Designing a minibinder against a bacterial DUF6036 domain-containing protein

Target sequence: MNRYELEHIIRASGTVAEVKELIVIGSQSILGQYPDISEQIVETNKSVKITPINPGVLYMSREADIIVPGNPEKSDLIDAILGELSQFHDTFGYYAQGVDFTTATLPTNWQRRLISICNKNTNGITGLCLEVHDMLVSKLVANREKDNKYVKAAINNKLVKKEILLDRIDQTDIDDVIKENIRTKVIGIFNNE

Starting binder sequence: MTERERLEARFEQFVADLQEDAHMSVDEALDVLEDIFGYGPPDDEEGDERRAVVRAVVRRLRR

Modelled complex:
């Protein structure tokens, strides 16, 4: 998904849910901080001569995960109108998913680091995107194969800093054994960079 | 039936479905139609036609 497509989803989701502000989580939240992510990856690969670890994983997803705070009924409406297999999805090839805060485990103060998308393309509706280190922590905690591939690609493409990512892991309320496993994984990925 | 007539019928049905299933007023359903299908890619003749059909449907039904 590119930045313009996410802006369309923000516009559509806000109108459907009758809200001016919504939160973007998951893999497409990266477009808040890196609006031209596909162009940045191509330039990095040329300059550093790195072996790409599936760089398309950072922007290939066609799903944007949307939270409408405090109203789960509005998330269901987003799913029905803008979700997978909707007329929206059929027409544009991308879609929204209405989710809630239980979908992601996030570091303390993640809300203070949200990155705003609000412009003419969003019709003045604000999409608040996860900061990339916070989003990667949520993926490390989820620990699915696709999430680990995403984290590895983000580190290898220089989108995050080791010290910041480790600090965000430390600031996450999770079991100490899980926290240590995640720290070891992250250190290992950076050492093989 | 022309491609334009097919699009008009689909958008009219979309508006009707929002009114019945999502309990929207006609004005609310038309706002949704505009922000969903009256907007968005591609920037070509096919996309221009879709957006123009949405505007025509909205103008007719909002009266």
């Amino acid at each position: 998904m590119n930045r313009y497509e996410l802006e369309h989803i923000i516009r559509a989701s806000g109108t459907v849910a009758e809200v001016k502000e919504l939160i973007v989580i998951g893999s497409q939240s990266i477009l808040g901080q890196y609006p031209d992510i596909s162009e940045q990856i191509v330039e990095t690969n040329k300059s550093v001569k790195i072996t790409p670890i599936n760089p398309g994983v950072l922007y290939m997803s066609r799903e944007a995960d949307i939270i409408v705070p405090g109203n789960p009924e509005k998330s269901d409406l987003i799913d029905a109108i803008l979700g997978e297999l909707s007329q929206f999805h059929d027409t544009f090839g991308y879609y929204a998913q209405g989710v809630d805060f239980t979908t992601a485990t996030l570091p303390t103060n993640w809300q203070r680091r949200l990155i705003s998308i609000c412009n003419k393309n969003t019709n003045g509706i604000t999409g608040l995107c996860l900061e990339v280190h916070d989003m990667l922590v949520s993926k490390l905690v989820a620990n699915r194969e696709k999430d680990n591939k995403y984290v590895k690609a983000a580190i290898n493409n220089k989108l995050v800093k080791k010290e910041i990512l480790l600090d965000r892991i430390d600031q996450t309320d999770i079991d100490d054994v899980i926290k240590e496993n995640i720290r070891t994984k992250v250190i290992g990925i950076f050492n093989n960079e | 039936m022309t491609e334009r007539e097919r699009l008009e019928a689909r958008f009219e049905q979309f508006v009707a479905d929002l009114q019945e299933d999502a309990h929207m007023s006609v004005d609310e359903a038309l706002d949704v139609l505009e922000d969903i299908f009256g907007y968005g890619p591609p920037d070509d003749e096919e996309g221009d036609e879709r957006r123009a059909v949405v505007r025509a449907v909205v103008r007719r039904l909002r009266r």

Every complex described here is a computed model, and every binding outcome is a prediction rather than a measurement.

1. The first candidate carries V32Y, D35H and P41N. In the starting binder, V32 rests on target T15 and V16, D35 forms a salt bridge with target R11, and P41 lies against target Y4, F92 and Y94. Scored against the target, the variant shows a large loss in predicted affinity. No reliable bound arrangement emerges, so the contacts cannot say which substitution is responsible. The starting design remains the parent sequence, on which candidates are built until one improves on it.

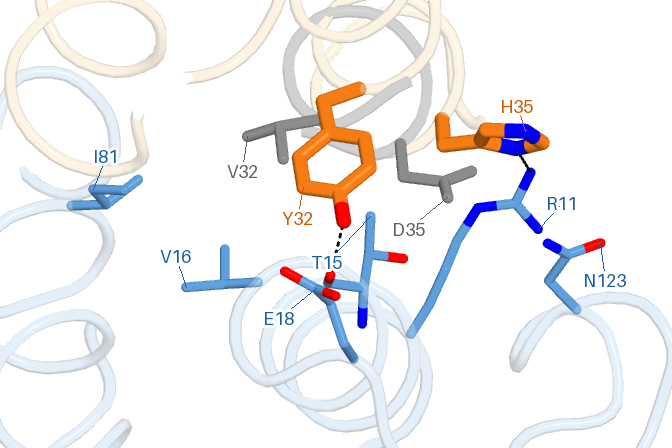
D35H and V32Y near target R11, T15 and V16, with old side chains in gray, new ones in orange and target residues in blue. Dashes in these pictures mark polar contacts in a single prediction; a bond that most other predictions lack is treated as absent in the text.

2. Next come D31S, V32Q and Y39S. Binder D31 grazes target T15 beside V32, while the loop residue Y39 lies against target Y4, H8, R11 and N121. The model suggests that these substitutions leave affinity far lower than before. S39 keeps only a hydrogen bond to target R11, Q32 contacts target T15 but not V16, and S31 has no lasting partner. Losing the broad aromatic surface at position 39 is a likely contributor.

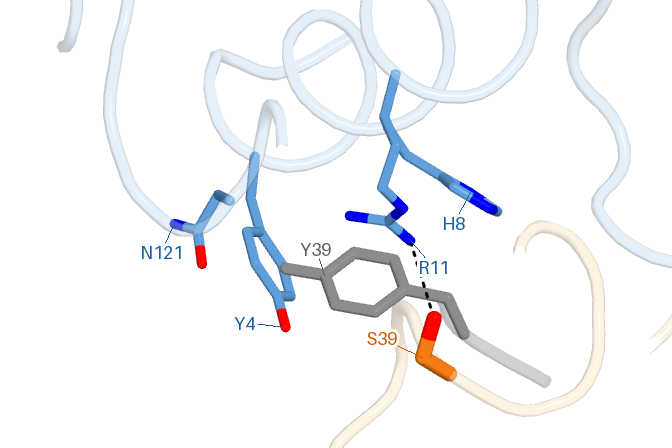
Y39S beside target Y4, H8, R11 and N121.

3. This candidate pairs I36F with Y39P. I36, in the binder's second helix, touches target L82 and F88, and Y39 hydrogen-bonds to target N121. Judged against the parent sequence, the pair confers greatly diminished predicted binding. F36 reaches target A12, T15 and V16, binder V32 loses its contacts, and P39 only brushes target Y4. The new ring may displace its neighbor, while proline probably cannot cover the surface that tyrosine does.

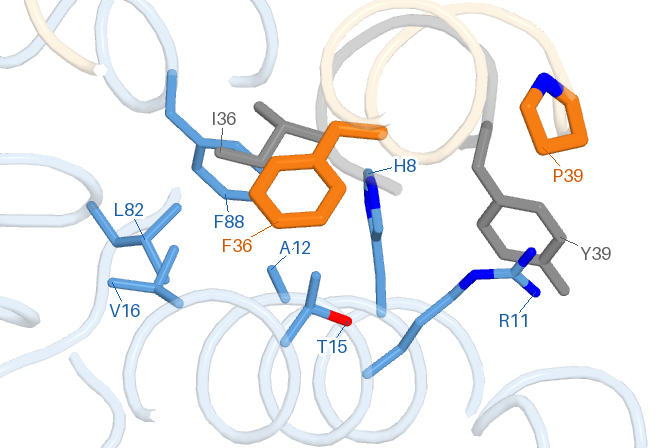
I36F and Y39P with target H8, A12, T15, V16, L82 and F88.

4. F37Y and Y39R alter two aromatic residues. Binder F37 sits among target Q87, F88, T91 and F92, and Y39 lies alongside target R11. In terms of predicted binding, the candidate is inferior to the parent sequence. Y37 retains its neighbors and adds a hydrogen bond to the backbone of target F88. R39 bonds to the backbone of target K120 but brings a positive charge close to target R11, a repulsion that may outweigh the new bonds.

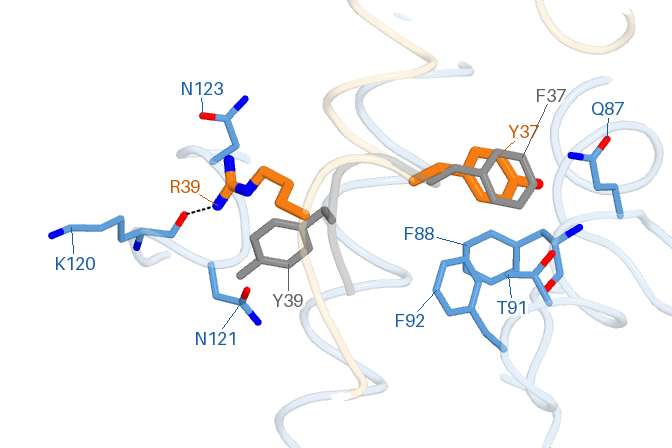
Y39R and F37Y with target Q87, F88, T91, F92, K120 and N121.

5. V32Y is now combined with F37L, changing the binder's contact with target T15 and V16 and its contact around target F88 and F92. Scored against the target, this variant has much lower computed affinity. The model cannot place the binder with confidence. Both candidates containing Y32 behave this way, which hints that the ring is too bulky, although neither tests it alone.

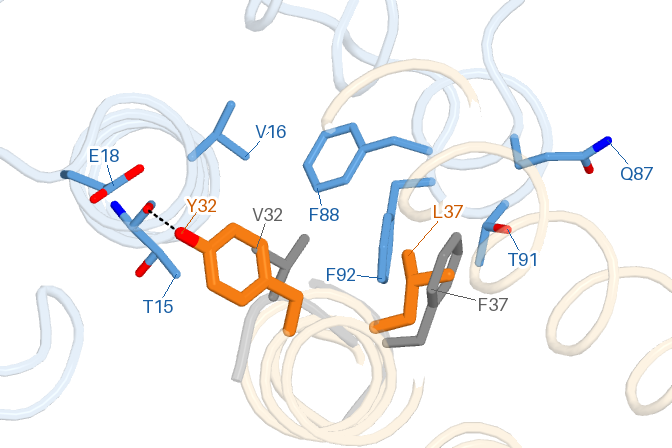
F37L and V32Y near target T15, V16, F88 and F92.

6. The substitutions here are E28H, I36F and F37Q. Binder E28 sits near the like-charged target E18, while I36 and F37 both touch target F88. The model suggests that affinity ends up lower than before. H28 removes the repulsion and hydrogen-bonds to the backbone of target T15 and V16, and F36 spreads across target A12, V16, I81, L82 and F88. Q37, however, makes only a hydrogen bond to target T91, probably a poor exchange for aromatic packing.

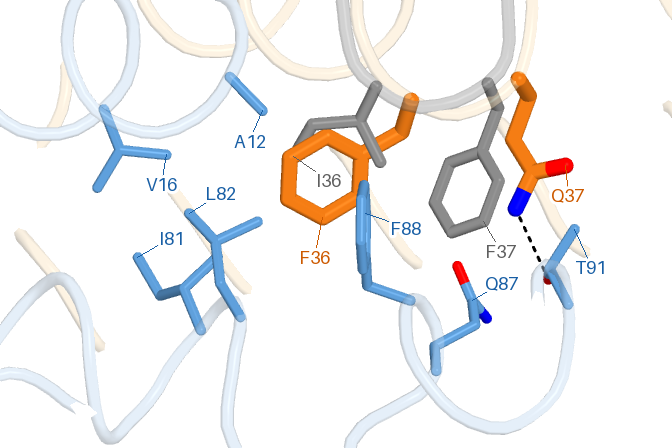
I36F and F37Q with target A12, V16, I81, L82, F88 and T91.

7. This candidate carries R10K and D35N. Binder R10 lightly touches target Q87 and T91, and D35 pairs with target R11 and hydrogen-bonds to target T15. Judged against the parent sequence, the substitutions confer essentially no change in predicted binding, and they are not kept. N35 still hydrogen-bonds to target R11, while K10 forms a salt bridge with target D90. The charge pair gained may offset the one lost.

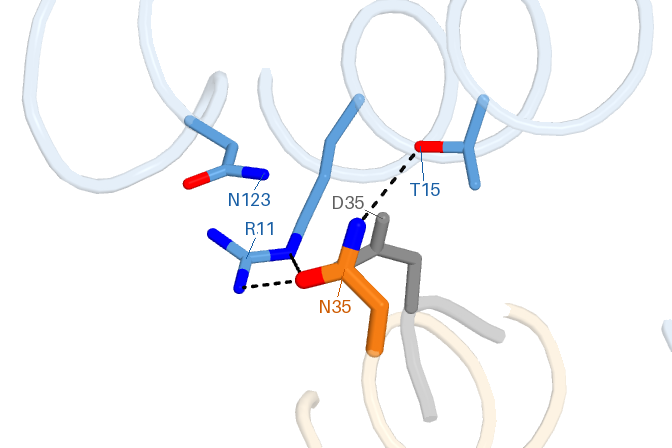
D35N beside target R11, T15 and N123.

8. M24N, D31G and R50T are made together. Binder M24 skims target V16, L77 and I81, D31 grazes target T15, and R50 leans on target F92. In terms of binding the target, the candidate is expected to be far inferior to the parent sequence. There is no dependable complex to explain why. Glycine and threonine both favor helices less than the residues they replace, so the binder's own fold may suffer.

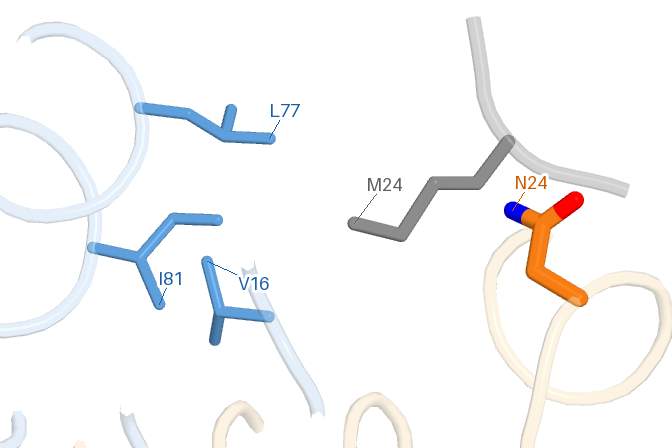
M24N near target V16, L77 and I81, with the variant laid onto the earlier design's pose.

9. The next candidate combines I36W, Y39M and G40H. Binder I36 contacts target L82 and F88, Y39 covers target Y4 and H8, and G40 just reaches those same two residues. Scored against the target, the variant shows a large drop in modeled affinity. W36 makes broad contact and H40 hydrogen-bonds to target H8 and Y94, but M39 finds no stable partner. The additions apparently fail to replace the ring at position 39, and their bulk may disturb the fit.

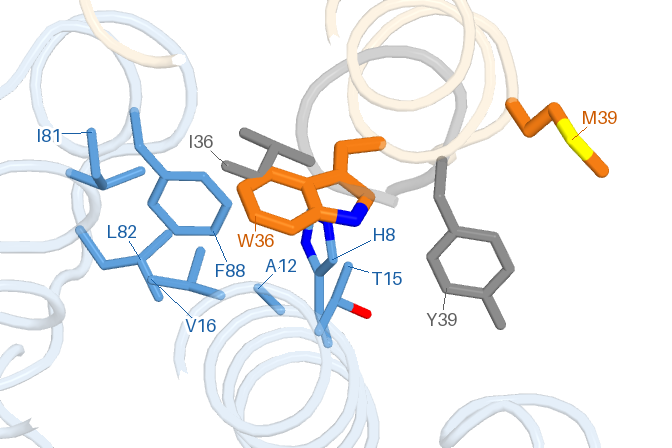
I36W and Y39M with target H8, A12, T15, V16, I81, L82 and F88.

10. V32L and I36W enlarge binder residues a helical turn apart, the first facing target T15 and V16 and the second target L82 and F88. The model suggests that they leave affinity much lower than before. It settles on no trustworthy binding position. One plausible reading is that this helix lies too close to the target to accommodate both larger side chains.

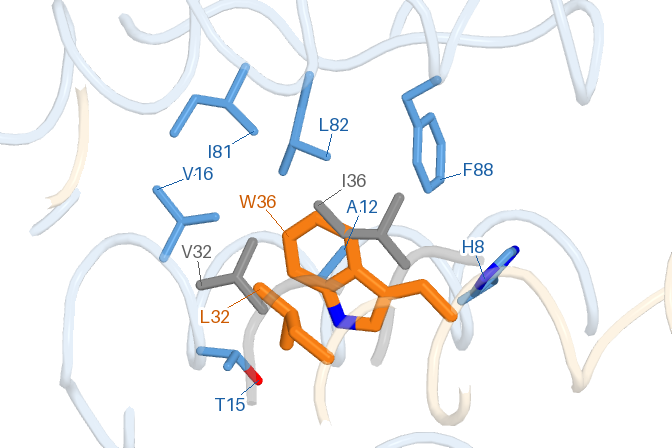
I36W and V32L near target A12, T15, V16, L82 and F88.

11. This candidate carries Y39F and V54I. Binder Y39 touches target Y4, H8 and R11 and hydrogen-bonds to target N121, whereas V54, in the third helix, has no persistent target contact. Judged against the parent sequence, the pair confers greatly improved predicted binding. F39 keeps the same neighbors without the hydrogen bond, and binder R10 now engages target D90 and T91. The site seems to need the ring more than the hydroxyl, and I54 may improve the binder's internal packing, but their effects cannot be separated. This candidate becomes the parent sequence.

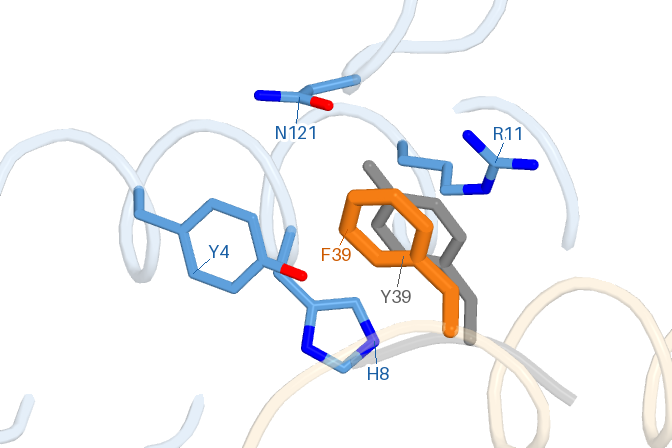
Y39F among target Y4, H8, R11 and N121.

12. L18A and R50K follow. In the new parent sequence, L18 rests against target V16 and I81, and R50 against target F92. In terms of predicted binding, the substitutions make the binder inferior to its parent. A18 and K50 each make only glancing contact, and binder I36 loses target F88. The shorter side chains probably leave these hydrophobic surfaces less well covered.

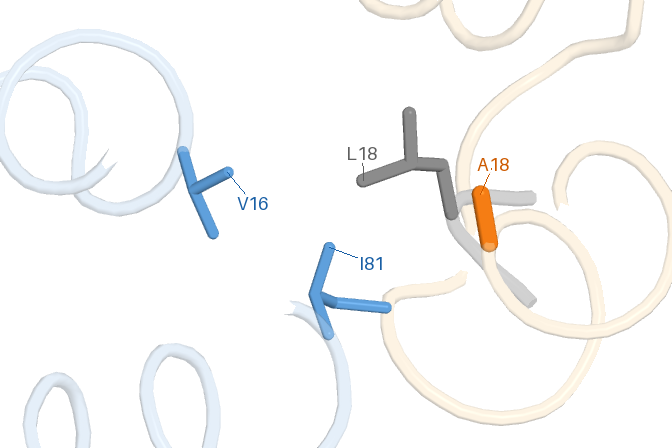
L18A beside target V16 and I81.

13. R10S, I36Q and R50M alter all three helices. Binder R10 forms a salt bridge with target D90, I36 now touches target A12, T15 and F88, and R50 meets target F92. Scored against the target, the variant suffers a large loss in predicted affinity. S10 only hydrogen-bonds to target Q87, Q36 gives up target T15 and F88, and M50 shifts to target T91. The lost charge pair and a polar amide in a largely nonpolar site are both plausible causes.

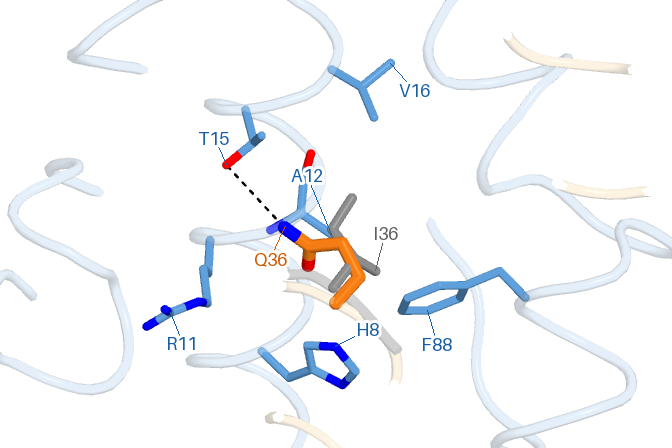
I36Q with target H8, A12, T15 and F88.

14. This candidate combines D21K, M24R and I36V. Binder D21 brushes target L77, A80 and I81, M24 grazes target T15 and V16, and I36 sits on target A12, T15 and F88. The model suggests that affinity is higher than before. K21 lies against target I81, R24 forms a salt bridge with target E18 and bonds to the backbone of target V16, and V36 preserves the isoleucine's contacts. The new charge pair is an attractive explanation, though no substitution is tested alone. All three pass into the parent sequence.

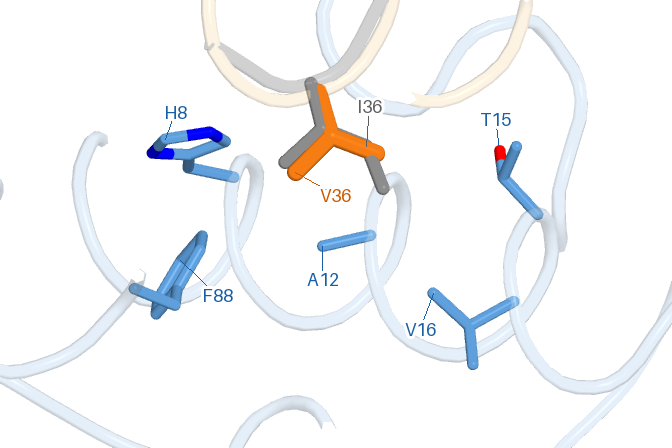
I36V with target H8, A12, T15, V16 and F88.

15. Next are D17E, P41A and E49F. Binder D17 scarcely reaches target I81, P41 rests on target Y4, and E49 makes no consistent contact. Judged against the parent sequence, they confer diminished predicted binding. E17 remains marginal, and neither A41 nor F49 holds a target contact. Replacing proline removes the contact with target Y4 and may also loosen the binder loop that carries F39.

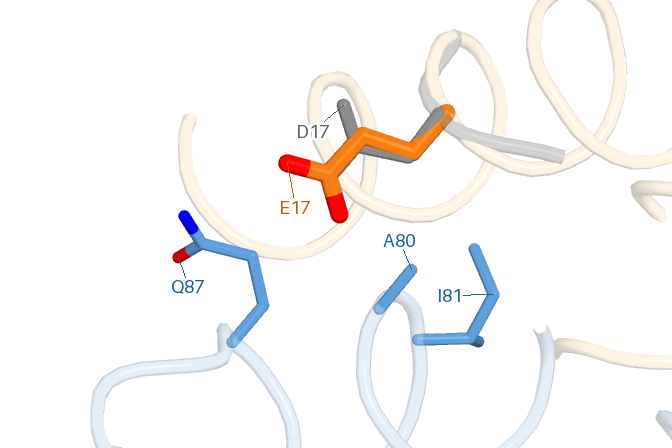
D17E near target A80, I81 and Q87.

16. R10F and R24L replace two binder arginines, R10 lying against target D90 and bonding to its backbone, and R24 pairing with target E18. In terms of binding, the candidate is predicted to be far inferior to the parent sequence. F10 meets target Q87 instead, L24 hardly reaches target E18, and binder Q13, F14 and L18 lose contacts. Hydrophobic side chains probably suit these acidic partners poorly, and the first helix may shift as a result.

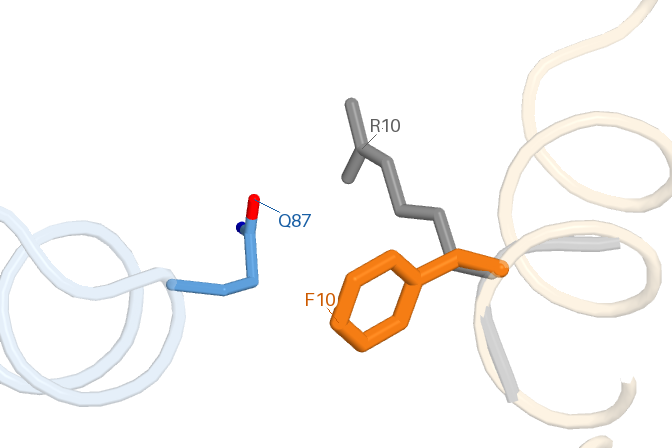
R10F beside target Q87, with the old binder laid onto the new pose.

The best design overall is candidate 14, which carries D21K, M24R, I36V, Y39F and V54I. Its interface is modeled with confidence, and its predicted binding is far better than that of the starting design.

Final binder sequence: MTERERLEARFEQFVADLQEKAHRSVDEALDVLEDVFGFGPPDDEEGDERRAVIRAVVRRLRR

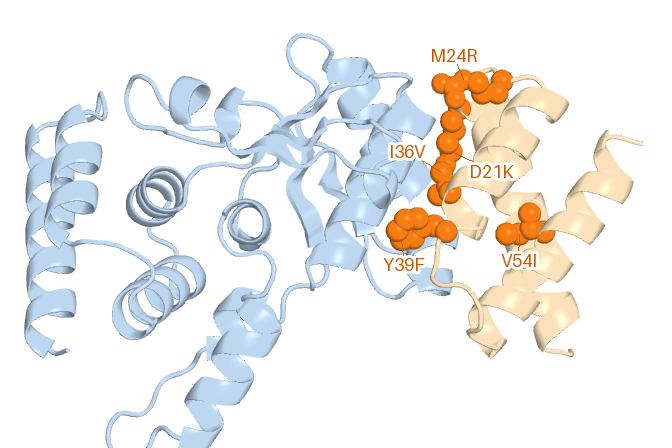
The whole final complex, with the target in pale blue, the binder in pale orange and side chains that differ from the start as orange spheres.

Against this target, the predictions favor an interface centered on the binder's second helix and the loop after it. Compact, branched hydrophobic residues suit position 32, against target T15, and position 36, against target A12, T15 and F88. Phenylalanine suits position 37, among target Q87, F88, T91 and F92, and position 39, among target Y4, H8, R11 and N121. Binder F14, L18 and K21 cover target I81, while P41 and R50 rest on target Y4 and F92, respectively. Around this center the models favor complementary charges: basic residues at positions 10 and 24 facing target D90 and E18, and aspartate, or possibly neutral asparagine, at 35 facing target R11.

Because the substitutions come in groups, the cautions are inferences. The predictions disfavor bulky or polar residues at 32 and 36, loss of the rings at 37 and 39, a positive charge beside target R11, shorter side chains at 18 and 50, loss of proline at 41, and hydrophobic replacements for the arginines at 10 and 24.